The binder covers a mostly helical surface of a MerR HTH family regulatory protein from Pyrinomonas, where positively charged side chains lie beside polar and hydrophobic ones.

Target: MTTTAFVRLTDFDLDEPLAIEEVAEATGAHERLLHRLVQSGLLEAIWNEAGKPMLTTRTMLRFRRMQRLHRDLGVNFAGAAVILDLLDRIEQMRRELDNLHEKF

Starting antibody Fv: VH: QVQLVQSGAEVRKPGASVTVSCKTSGYTFTDFGIVWVRQAPGQGLEWMGVIQLGRGNKYFAQKFKGRVTLTRDTSTSTVFMELSSLRSDDTAIYYCARDDDGFDDSIGSGSLDFWGQGTLVTVSS VL: DIVMTQSPLSLPVTPGEAASISCRSSQSVVFLNNMTLLDWYLQKPGQSPQLLIYLASIRDTGVPHRFSGSGSGTEFTLKISRVEAEDVGVYYCMQSVSPPTFGQGTKVEIK

Backbone model:
Amino acid sequence: MTTTAFVRLTDFDLDEPLAIEEVAEATGAHERLLHRLVQSGLLEAIWNEAGKPMLTTRTMLRFRRMQRLHRDLGVNFAGAAVILDLLDRIEQMRRELDNLHEKF
Amino acid sequence: QVQLVQSGAEVRKPGASVTVSCKTSGYTFTDFGIVWVRQAPGQGLEWMGVIQLGRGNKYFAQKFKGRVTLTRDTSTSTVFMELSSLRSDDTAIYYCARDDDGFDDSIGSGSLDFWGQGTLVTVSS
Amino acid sequence: DIVMTQSPLSLPVTPGEAASISCRSSQSVVFLNNMTLLDWYLQKPGQSPQLLIYLASIRDTGVPHRFSGSGSGTEFTLKISRVEAEDVGVYYCMQSVSPPTFGQGTKVEIK
């Protein structure tokens, strides 16, 4: 799971903006869900010059992880966001531990 | 092609019960909710209740609590609405509609994006 | 329950004319600080209702651009920039913050 996601992240321009319609197509989610997640603050959006919301590739990949947690564990999207934040913190701590081991 | 197909018209006497079915197709049944809405002749829309098919949650408008039972059959992708203790003012067209996110309580109720054709229920003596 | 009040209840229009329908809620329909859970539906004669607008202002897929929604808090408007014959029917607003409730409907018809 985490190894495959990590490889995919290195294959993309993570800051490339995508339209809501493009993210919906790529993820199989309906545009209405994406608009709700942006309005609720659970997904971070950038607004283009026309005032339309855009999602970065990084945000789309985070949404795919939220979809899996929502479907596979039955957590709501807010819970999925918390789980992802905790997983990110665990990975950060693992890297800090590895750096300490390398010094010794 | 999402479709919601409802059972045919029903006639009942006051005090009886009626069950209306809503067969769904064209999507994953458990990913969404089904809402029931009724419309009395010449009147507006009235929200009755919802069954979330993934989480199993049910919620009813206060007016219908105790009289409406919502059930499902996952093997046939069908939802059933039973209305009991019928009165003449229950005469209406009953619609099922798909709730587009199955009620994720962290992002509110969904919109009703696909509707069945409606089922006329007539209550008369 | 949140009471949704629409005005006008009847709106005769000439084809090509703009139309405006208002909807007022008895309480705010904003969920979790920033989500406006306000939908607009059209019921054409003899048909089931269909979703037009969600989140107060976002058109559902396939809805013509002549339809636009606006408003916030407790006051909402649906506008049709140039009414066509196919736009005839009853328009309903619906809030979904608490037990969902519909407005009374606004009947749009050709005069």
């Amino acid at each position: 799971m985490t190894t495959t996601a990590f490889v995919r992240l290195t294959d993309f321009d993570l800051d490339e903006p995508l339209a809501i319609e493009e993210v919906a197509e790529a993820t199989g989610a309906h545009e209405r869900l994406l608009h709700r997640l942006v309005q609720s603050g659970l997904l971070e959006a950038i607004w283009n010059e026309a005032g339309k919301p855009m999602l970065t590739t990084r945000t789309m990949l985070r949404f795919r992880r939220m979809q899996r947690l929502h479907r596979d564990l039955g957590v709501n999207f807010a819970g999925a966001a918390v789980i992802l934040d905790l997983l990110d913190r665990i990975e950060q701590m693992r890297r800090e531990l590895d750096n300490l081991h390398e010094k010794f | 092609q999402v479709q919601l197909v409802q059972s045919g018209a029903e006639v009942r006497k006051p005090g009886a019960s009626v069950t209306v079915s809503c067969k769904t197709s064209g999507y994953t049944f458990t990913d969404f909710g089904i809402v029931w809405v009724r419309q009395a002749p010449g009147q507006g829309l009235e929200w009755m209740g919802v069954i979330q098919l993934g989480r199993g949650n049910k919620y009813f408008a206060q007016k219908f609590k105790g009289r409406v039972t919502l059930t499902r059959d996952t093997s046939t992708s069908t939802v059933f609405m039973e209305l009991s203790s019928l009165r003449s003012d229950d005469t209406a067209i009953y619609y099922c509609a798909r709730d587009d996110d199955g009620f994720d309580d962290s992002i509110g109720s969904g919109s009703l994006d696909f509707w069945g054709q409606g089922t006329l229920v007539t209550v008369s003596s | 329950d949140i009471v949704m009040t629409q005005s006008p209840l009847s709106l005769p229009v000439t084809p090509g004319e703009a139309a405006s329908i208002s909807c007022r809620s008895s309480q705010s329909v904003v969920f979790l600080n920033n989500m406006t859970l306000l939908d607009w539906y059209l019921q054409k004669p003899g048909q089931s209702p269909q979703l037009l607008i969600y989140l107060a202002s976002i058109r559902d897929t396939g809805v013509p651009h002549r339809f636009s929604g606006s408003g916030s808090g407790t006051e909402f408007t649906l506008k049709i920039s140039r009414v066509e014959a196919e736009d005839v029917g009853v328009y309903y607003c619906m809030q979904s913050v608490s037990p969902p409730t519909f407005g009374q409907g606004t009947k749009v018809e050709i005069k």

The surface runs from E31 to L42 and takes in a second patch around H70, N76, F77 and A78. Binder residues carry H: for the heavy chain or L: for the light, numbered sequentially along each chain, and unprefixed residues belong to the target. All structures here are computer models, and every binding outcome is a prediction drawn from them. Each variant is built from and compared with the incumbent, the best design so far.

## H:105 and H:108

What follows from D to Y at position H:105 and G to S at position H:108? Predicted affinity is about the same, so the starting design stays. The aspartate's hydrogen bond to N76 goes, and neither new CDR-H3 residue holds a steady contact. H:D104 also loses H70, but L:N33 and L:N34 gain hydrogen bonds to the Q39 backbone, which may compensate.

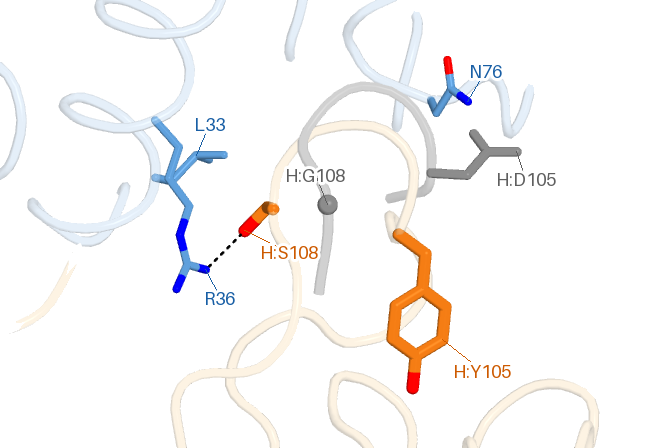
D to Y at H:105 and G to S at H:108 near L33, R36 and N76, with old side chains gray, new ones orange and target residues blue. These views use one predicted model apiece and draw its polar contacts as dashes; the text goes by what most predictions agree on, which may be fewer bonds.

## H:106 and H:109

How do S to Q at position H:106 and S to D at position H:109 fare? They leave predicted affinity essentially unchanged and are not kept. The serine at H:106 hydrogen bonds to the backbone of F77 and A78, whereas the longer glutamine finds no lasting partner. H:109 keeps its backbone hydrogen bond to R36. H:F103 now settles against R36, L37 and S40, perhaps offsetting the loss.

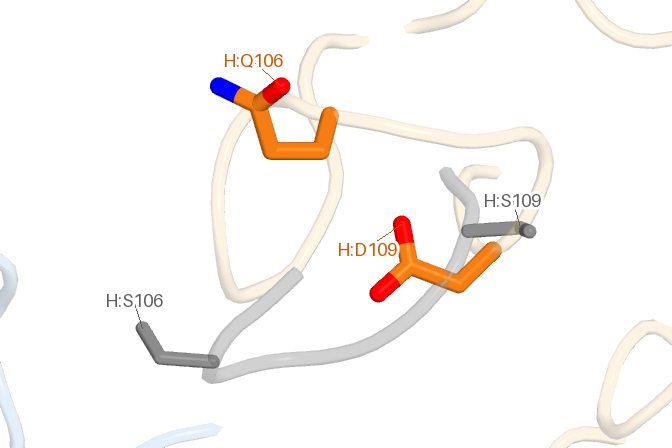
S to Q at H:106 and S to D at H:109, with the old binder laid onto the new pose.

## H:103 and H:109

What about F to D at position H:103 with S to G at position H:109? Predicted affinity is higher, and this variant becomes the incumbent. The contacts do not explain the gain: H:103 has no steady partner before or after, and H:109 still bonds to R36 through its backbone. Added negative charge may suit this arginine-bearing surface, or glycine may ease the loop's turn.

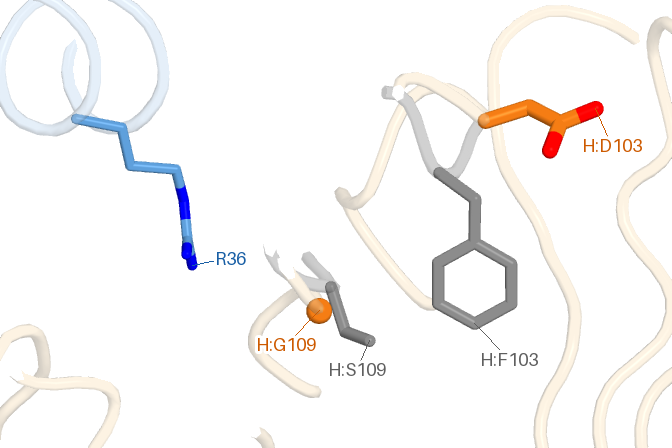
F to D at H:103 and S to G at H:109, with R36.

## H:111 and L:34

Where do S to K at position H:111 and N to D at position L:34 lead? Predicted affinity is far lower, and the pair is dropped. In the incumbent, H:S111 hydrogen bonds to R36, while L:N34 only grazes Q39. The variant cannot be placed reliably on the target. A long, positive lysine beside R36 is a plausible cause, though the aspartate may contribute.

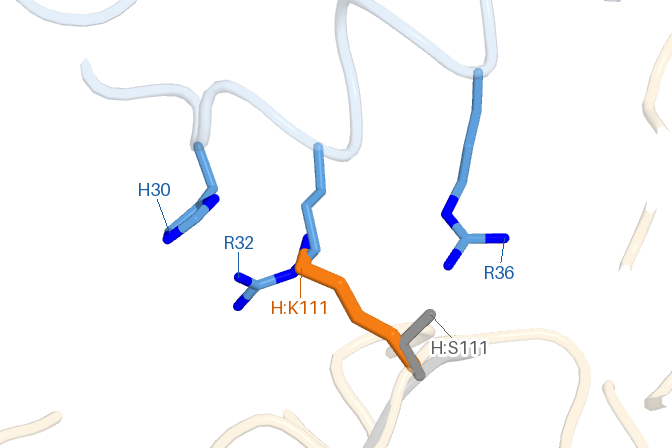
S to K at H:111, laid onto the earlier design's pose, with H30, R32 and R36.

## H:104 and L:54

What happens with D to Y at position H:104 and Y to V at position L:54? The incumbent stays, as predicted affinity is much lower. H:D104 lay against N76 and hydrogen bonded to the F77 backbone, and the framework residue L:Y54 rested on R32 and H35. No dependable complex emerges. Tyrosine may be too bulky for the first site, and valine too short for the second.

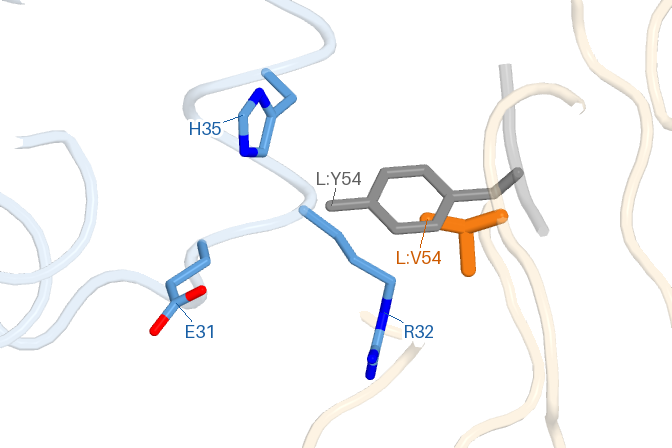
Y to V at L:54, with E31, R32 and H35.

## L:33 and L:60

What comes of N to R at position L:33 and D to G at position L:60? Predicted affinity falls steeply, and neither is retained. L:N33 hydrogen bonded to the S40 backbone, and L:D60 formed a salt bridge with R32. The new binding arrangement is uncertain, but glycine cannot form that bridge, and both substitutions make the binder more positive against an already positive patch.

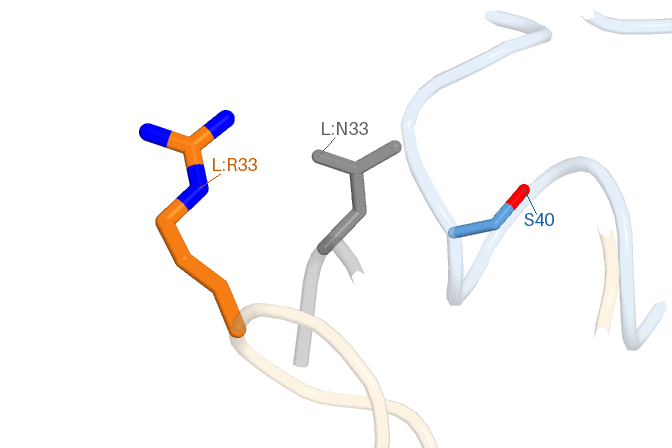
N to R at L:33, with S40.

## H:106 and L:33

How does the design respond to S to I at position H:106 and N to F at position L:33? Its predicted affinity is far lower, so the pair is set aside. Both original residues hydrogen bonded to target backbone, at F77 and A78 for the serine and S40 for the asparagine. The model is inconclusive, but larger, nonpolar side chains may crowd these sites or cover polar groups without satisfying them.

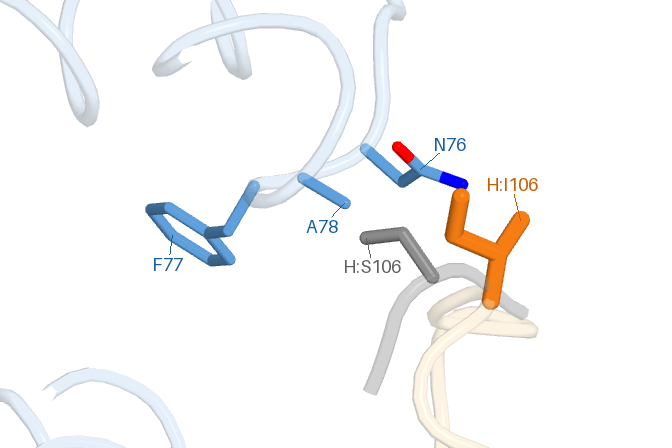
S to I at H:106, with N76, F77 and A78.

## L:33 and L:61

What is the effect of N to L at position L:33 with T to D at position L:61? A large drop in predicted affinity leaves the incumbent in place. No trustworthy pose is found. Leucine is close to asparagine in size but lacks its amide for bonding near S40. L:T61 skimmed E31, so an aspartate there could also meet repulsion.

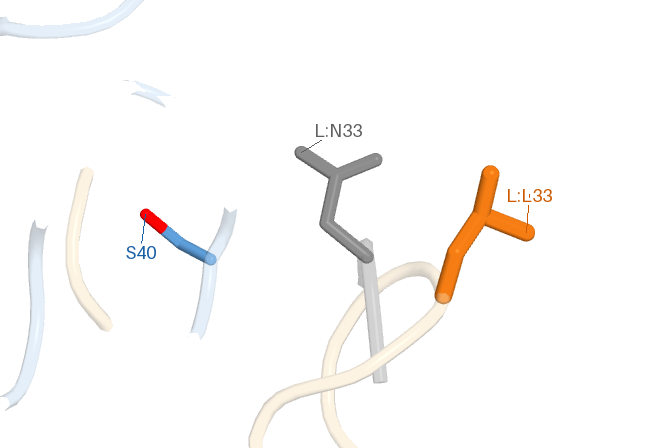
N to L at L:33, laid onto the earlier design's pose, with S40.

## H:107 and L:60

What do I to V at position H:107 and D to E at position L:60 bring? Predicted affinity holds about level, and the incumbent stands. Isoleucine touched the target only lightly, while valine nestles against L33, L37 and F77 and bonds to R36 through its backbone. Glutamate preserves the salt bridge with R32. H:S111 loses its hydrogen bond to R36, however, possibly cancelling the closer fit.

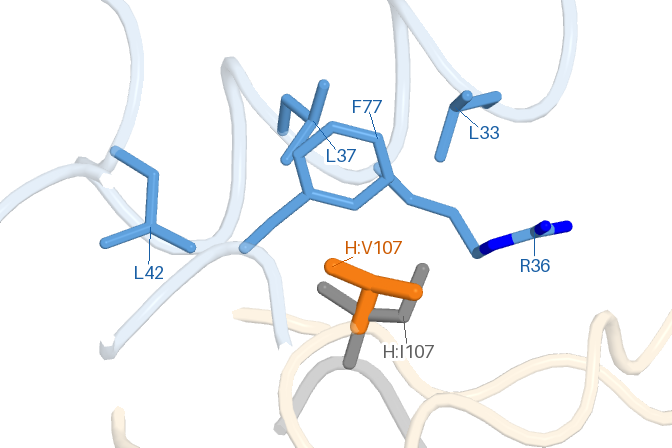
I to V at H:107, with L33, R36, L37, L42 and F77.

## H:100 and H:109

How do D to N at position H:100 and G to P at position H:109 compare with the incumbent? Predicted affinity is lower, and they are discarded. H:D100 formed salt bridges with R32 and R36, whereas neutral asparagine merely lies against R32. Proline keeps the backbone bond to R36, and its neighbours add others, but H:S111 loses its own. The missing charge is a likely cause, although proline also stiffens the loop.

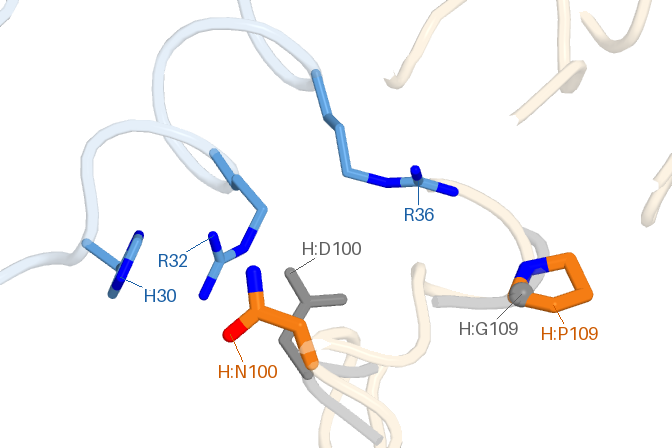
D to N at H:100 and G to P at H:109, with H30, R32 and R36.

## L:37 and L:55

What results from L to I at position L:37 and L to E at position L:55? Predicted affinity is much lower, so both leucines remain. L:L37 only brushed R36, but L:L55 sat against H35, R36 and Q39. The variant's placement is unresolved. Even near an arginine, an acid may be a poor replacement for a side chain whose shape fits the helix.

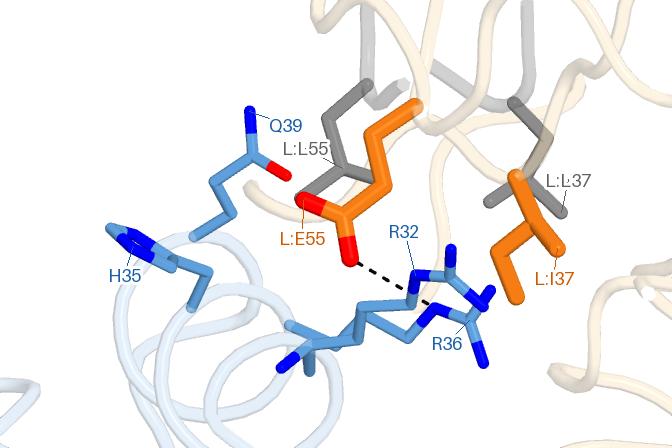
L to E at L:55 and L to I at L:37, with R32, H35, R36 and Q39.

## H:111 and L:55

And what of S to A at position H:111 with L to M at position L:55? The pair is rejected, with predicted affinity far below the incumbent's. Alanine has no hydroxyl to bond with R36. Methionine still meets R36 and Q39 but loses H35, as does L:Y54, and L:T36 loses its backbone bond to Q39. Either substitution could be responsible.

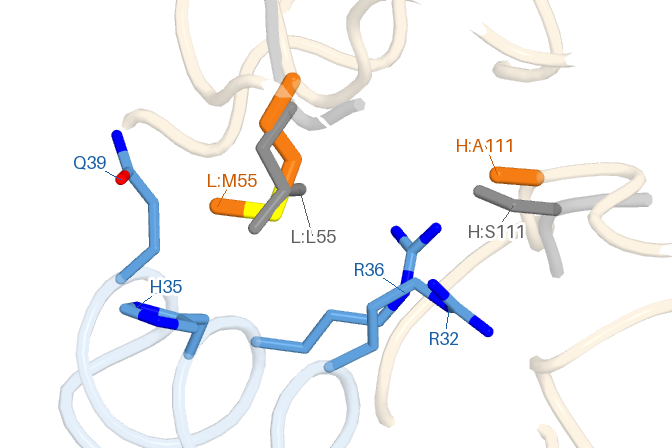
L to M at L:55 and S to A at H:111, with R32, H35, R36 and Q39.

## H:98 and H:111

What happens after R to Q at position H:98 and S to W at position H:111? Predicted affinity drops sharply, and the incumbent is unchanged. H:R98 sat close to the like-charged R32, so glutamine might have relieved repulsion. Any benefit is hidden in a variant with no reliable bound structure, perhaps because tryptophan cannot fit where serine met R36.

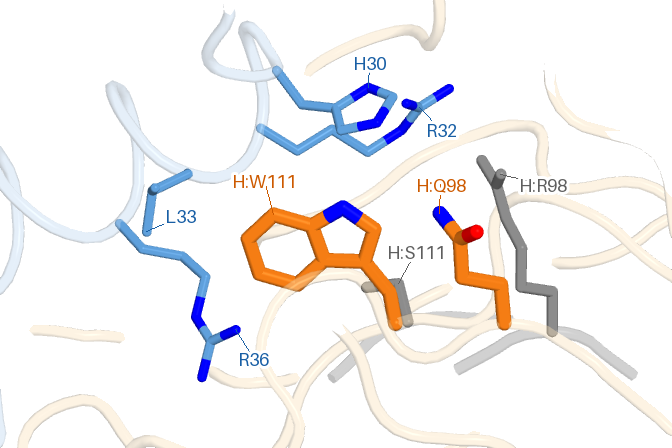
S to W at H:111 and R to Q at H:98, with H30, R32, L33 and R36.

## H:106 and L:55

How do S to T at position H:106 and L to S at position L:55 turn out? Predicted affinity is far lower, and neither goes forward. The complex is too uncertain to read. Threonine keeps a hydroxyl but adds a branch beside N76 and A78, while serine removes most of the surface leucine offered H35, R36 and Q39. Since glutamine was tolerated at H:106, size alone seems an unlikely problem there.

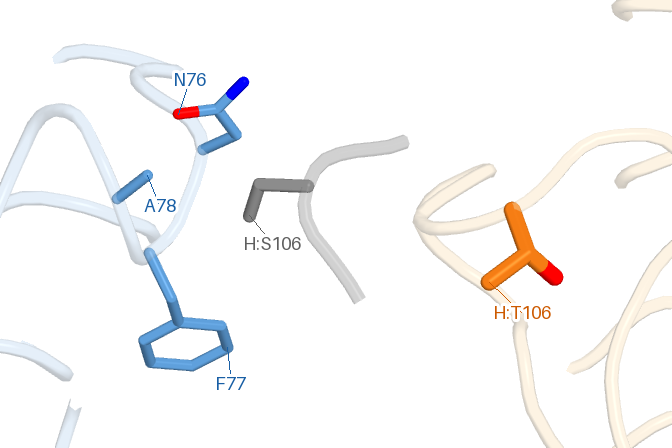
S to T at H:106, laid onto the earlier design's pose, with N76, F77 and A78.

## H:52 and H:101

What follows from Q to D at position H:52 and D to N at position H:101? Predicted affinity is higher, giving a new incumbent. Neither position, in CDR-H2 and CDR-H3 respectively, has a steady target contact before or after, so the effect is probably indirect. H:D103 gains a hydrogen bond to H70, H:D104 closes on F77 and H:I107 on R36. Hydrogen bonds to N76, F77 and Q39 are lost, so contacts explain the gain only partly.

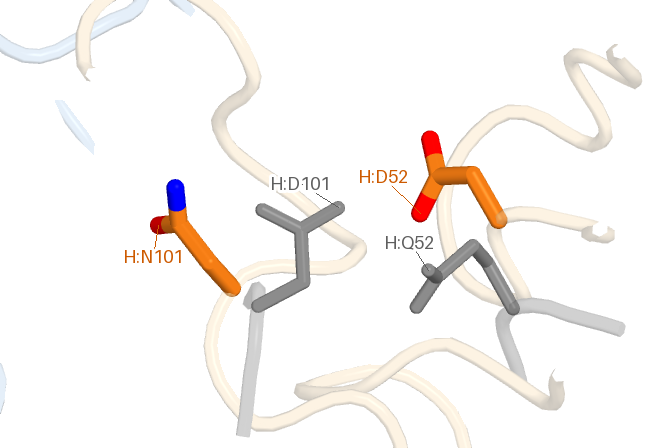
Q to D at H:52 and D to N at H:101, with no target residue close enough to be drawn.

## H:111 and L:33

Where do S to T at position H:111 and N to K at position L:33 leave the design? Predicted affinity is lower, so the incumbent holds. Threonine keeps the hydrogen bond to R36 and adds contact with R32. L:N33 touches S40 only lightly in this incumbent, and lysine merely skims Q39 and S40. The loss of the bond from H:D103 to H70, or the added positive charge, may account for the decline.

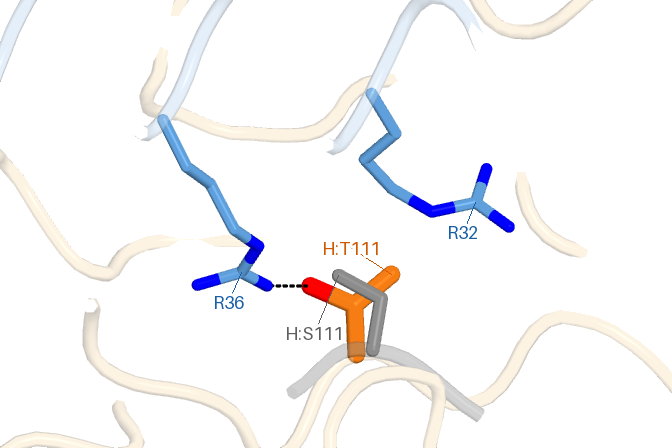
S to T at H:111, with R32 and R36.

## H:107 and L:32

What comes of I to L at position H:107 and L to M at position L:32? Predicted affinity is higher, and the variant takes over as incumbent. H:L107 keeps contact with L37 but gives up R36. At L:32, where leucine scarcely reached S40, the longer methionine lies against S40 and L42. L:N33 and L:N34 gain hydrogen bonds to the Q39 backbone and H:D105 regains N76, though H:G109 loses its bond to R36. A better seated CDR-L1 is a plausible reason, but the substitutions are not tested separately.

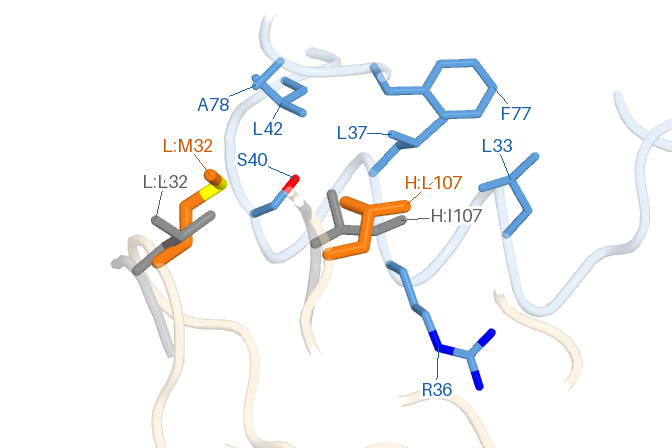
I to L at H:107 and L to M at L:32, with L33, R36, L37, S40, L42, F77 and A78.

## The resulting design

The best design overall is: VH: QVQLVQSGAEVRKPGASVTVSCKTSGYTFTDFGIVWVRQAPGQGLEWMGVIDLGRGNKYFAQKFKGRVTLTRDTSTSTVFMELSSLRSDDTAIYYCARDDNGDDDSLGGGSLDFWGQGTLVTVSS VL: DIVMTQSPLSLPVTPGEAASISCRSSQSVVFMNNMTLLDWYLQKPGQSPQLLIYLASIRDTGVPHRFSGSGSGTEFTLKISRVEAEDVGVYYCMQSVSPPTFGQGTKVEIK

It carries H:D52, H:N101, H:D103, H:L107, H:G109 and L:M32. Its predicted affinity is far higher than the starting design's, and its interface is modelled with confidence.

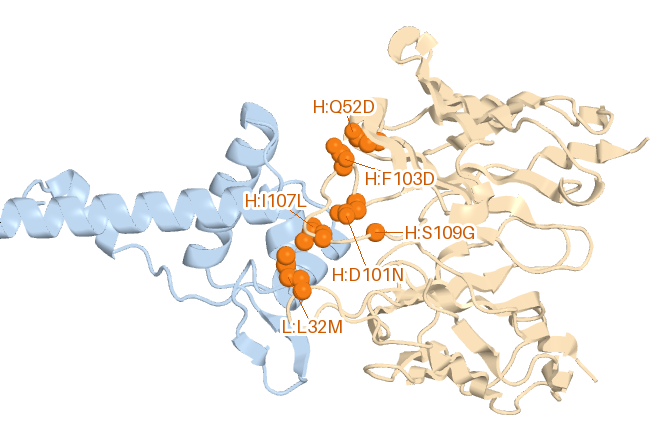
The whole final complex, with the target pale blue, the binder pale orange and side chains that differ from the start as orange spheres.

## What this target wants

Because substitutions come in pairs, these preferences are inferences. The predictions favor acids around R32 and R36: H:D100 bridges both, while H:D113 and L:D60 bridge R32, with glutamate tolerated at L:60. They also favor a small hydroxyl-bearing residue at H:111 for R36, with serine doing best.

Along the helix, the models favor L:Y54 and L:L55 against H35, with L:I58 and L:M35 completing the cover of H35 to S40. Asparagine at L:33 suits the exposed backbone of Q39 and S40. Aliphatic side chains at H:107 and methionine at L:32 suit L37 and L42. At N76 to A78, the best design uses short polar residues at H:104 to H:106, although the contacts of H:105 and H:106 can be traded for others.

The predictions argue against adding positive charge at H:111 or L:33, neutralizing the acids that face R32, or putting bulky or hydrophobic residues at H:111 or L:33. They also discourage branched side chains at H:106 and replacing L:L55. Positions without direct contacts deserve attention too, since changes there can raise predicted affinity.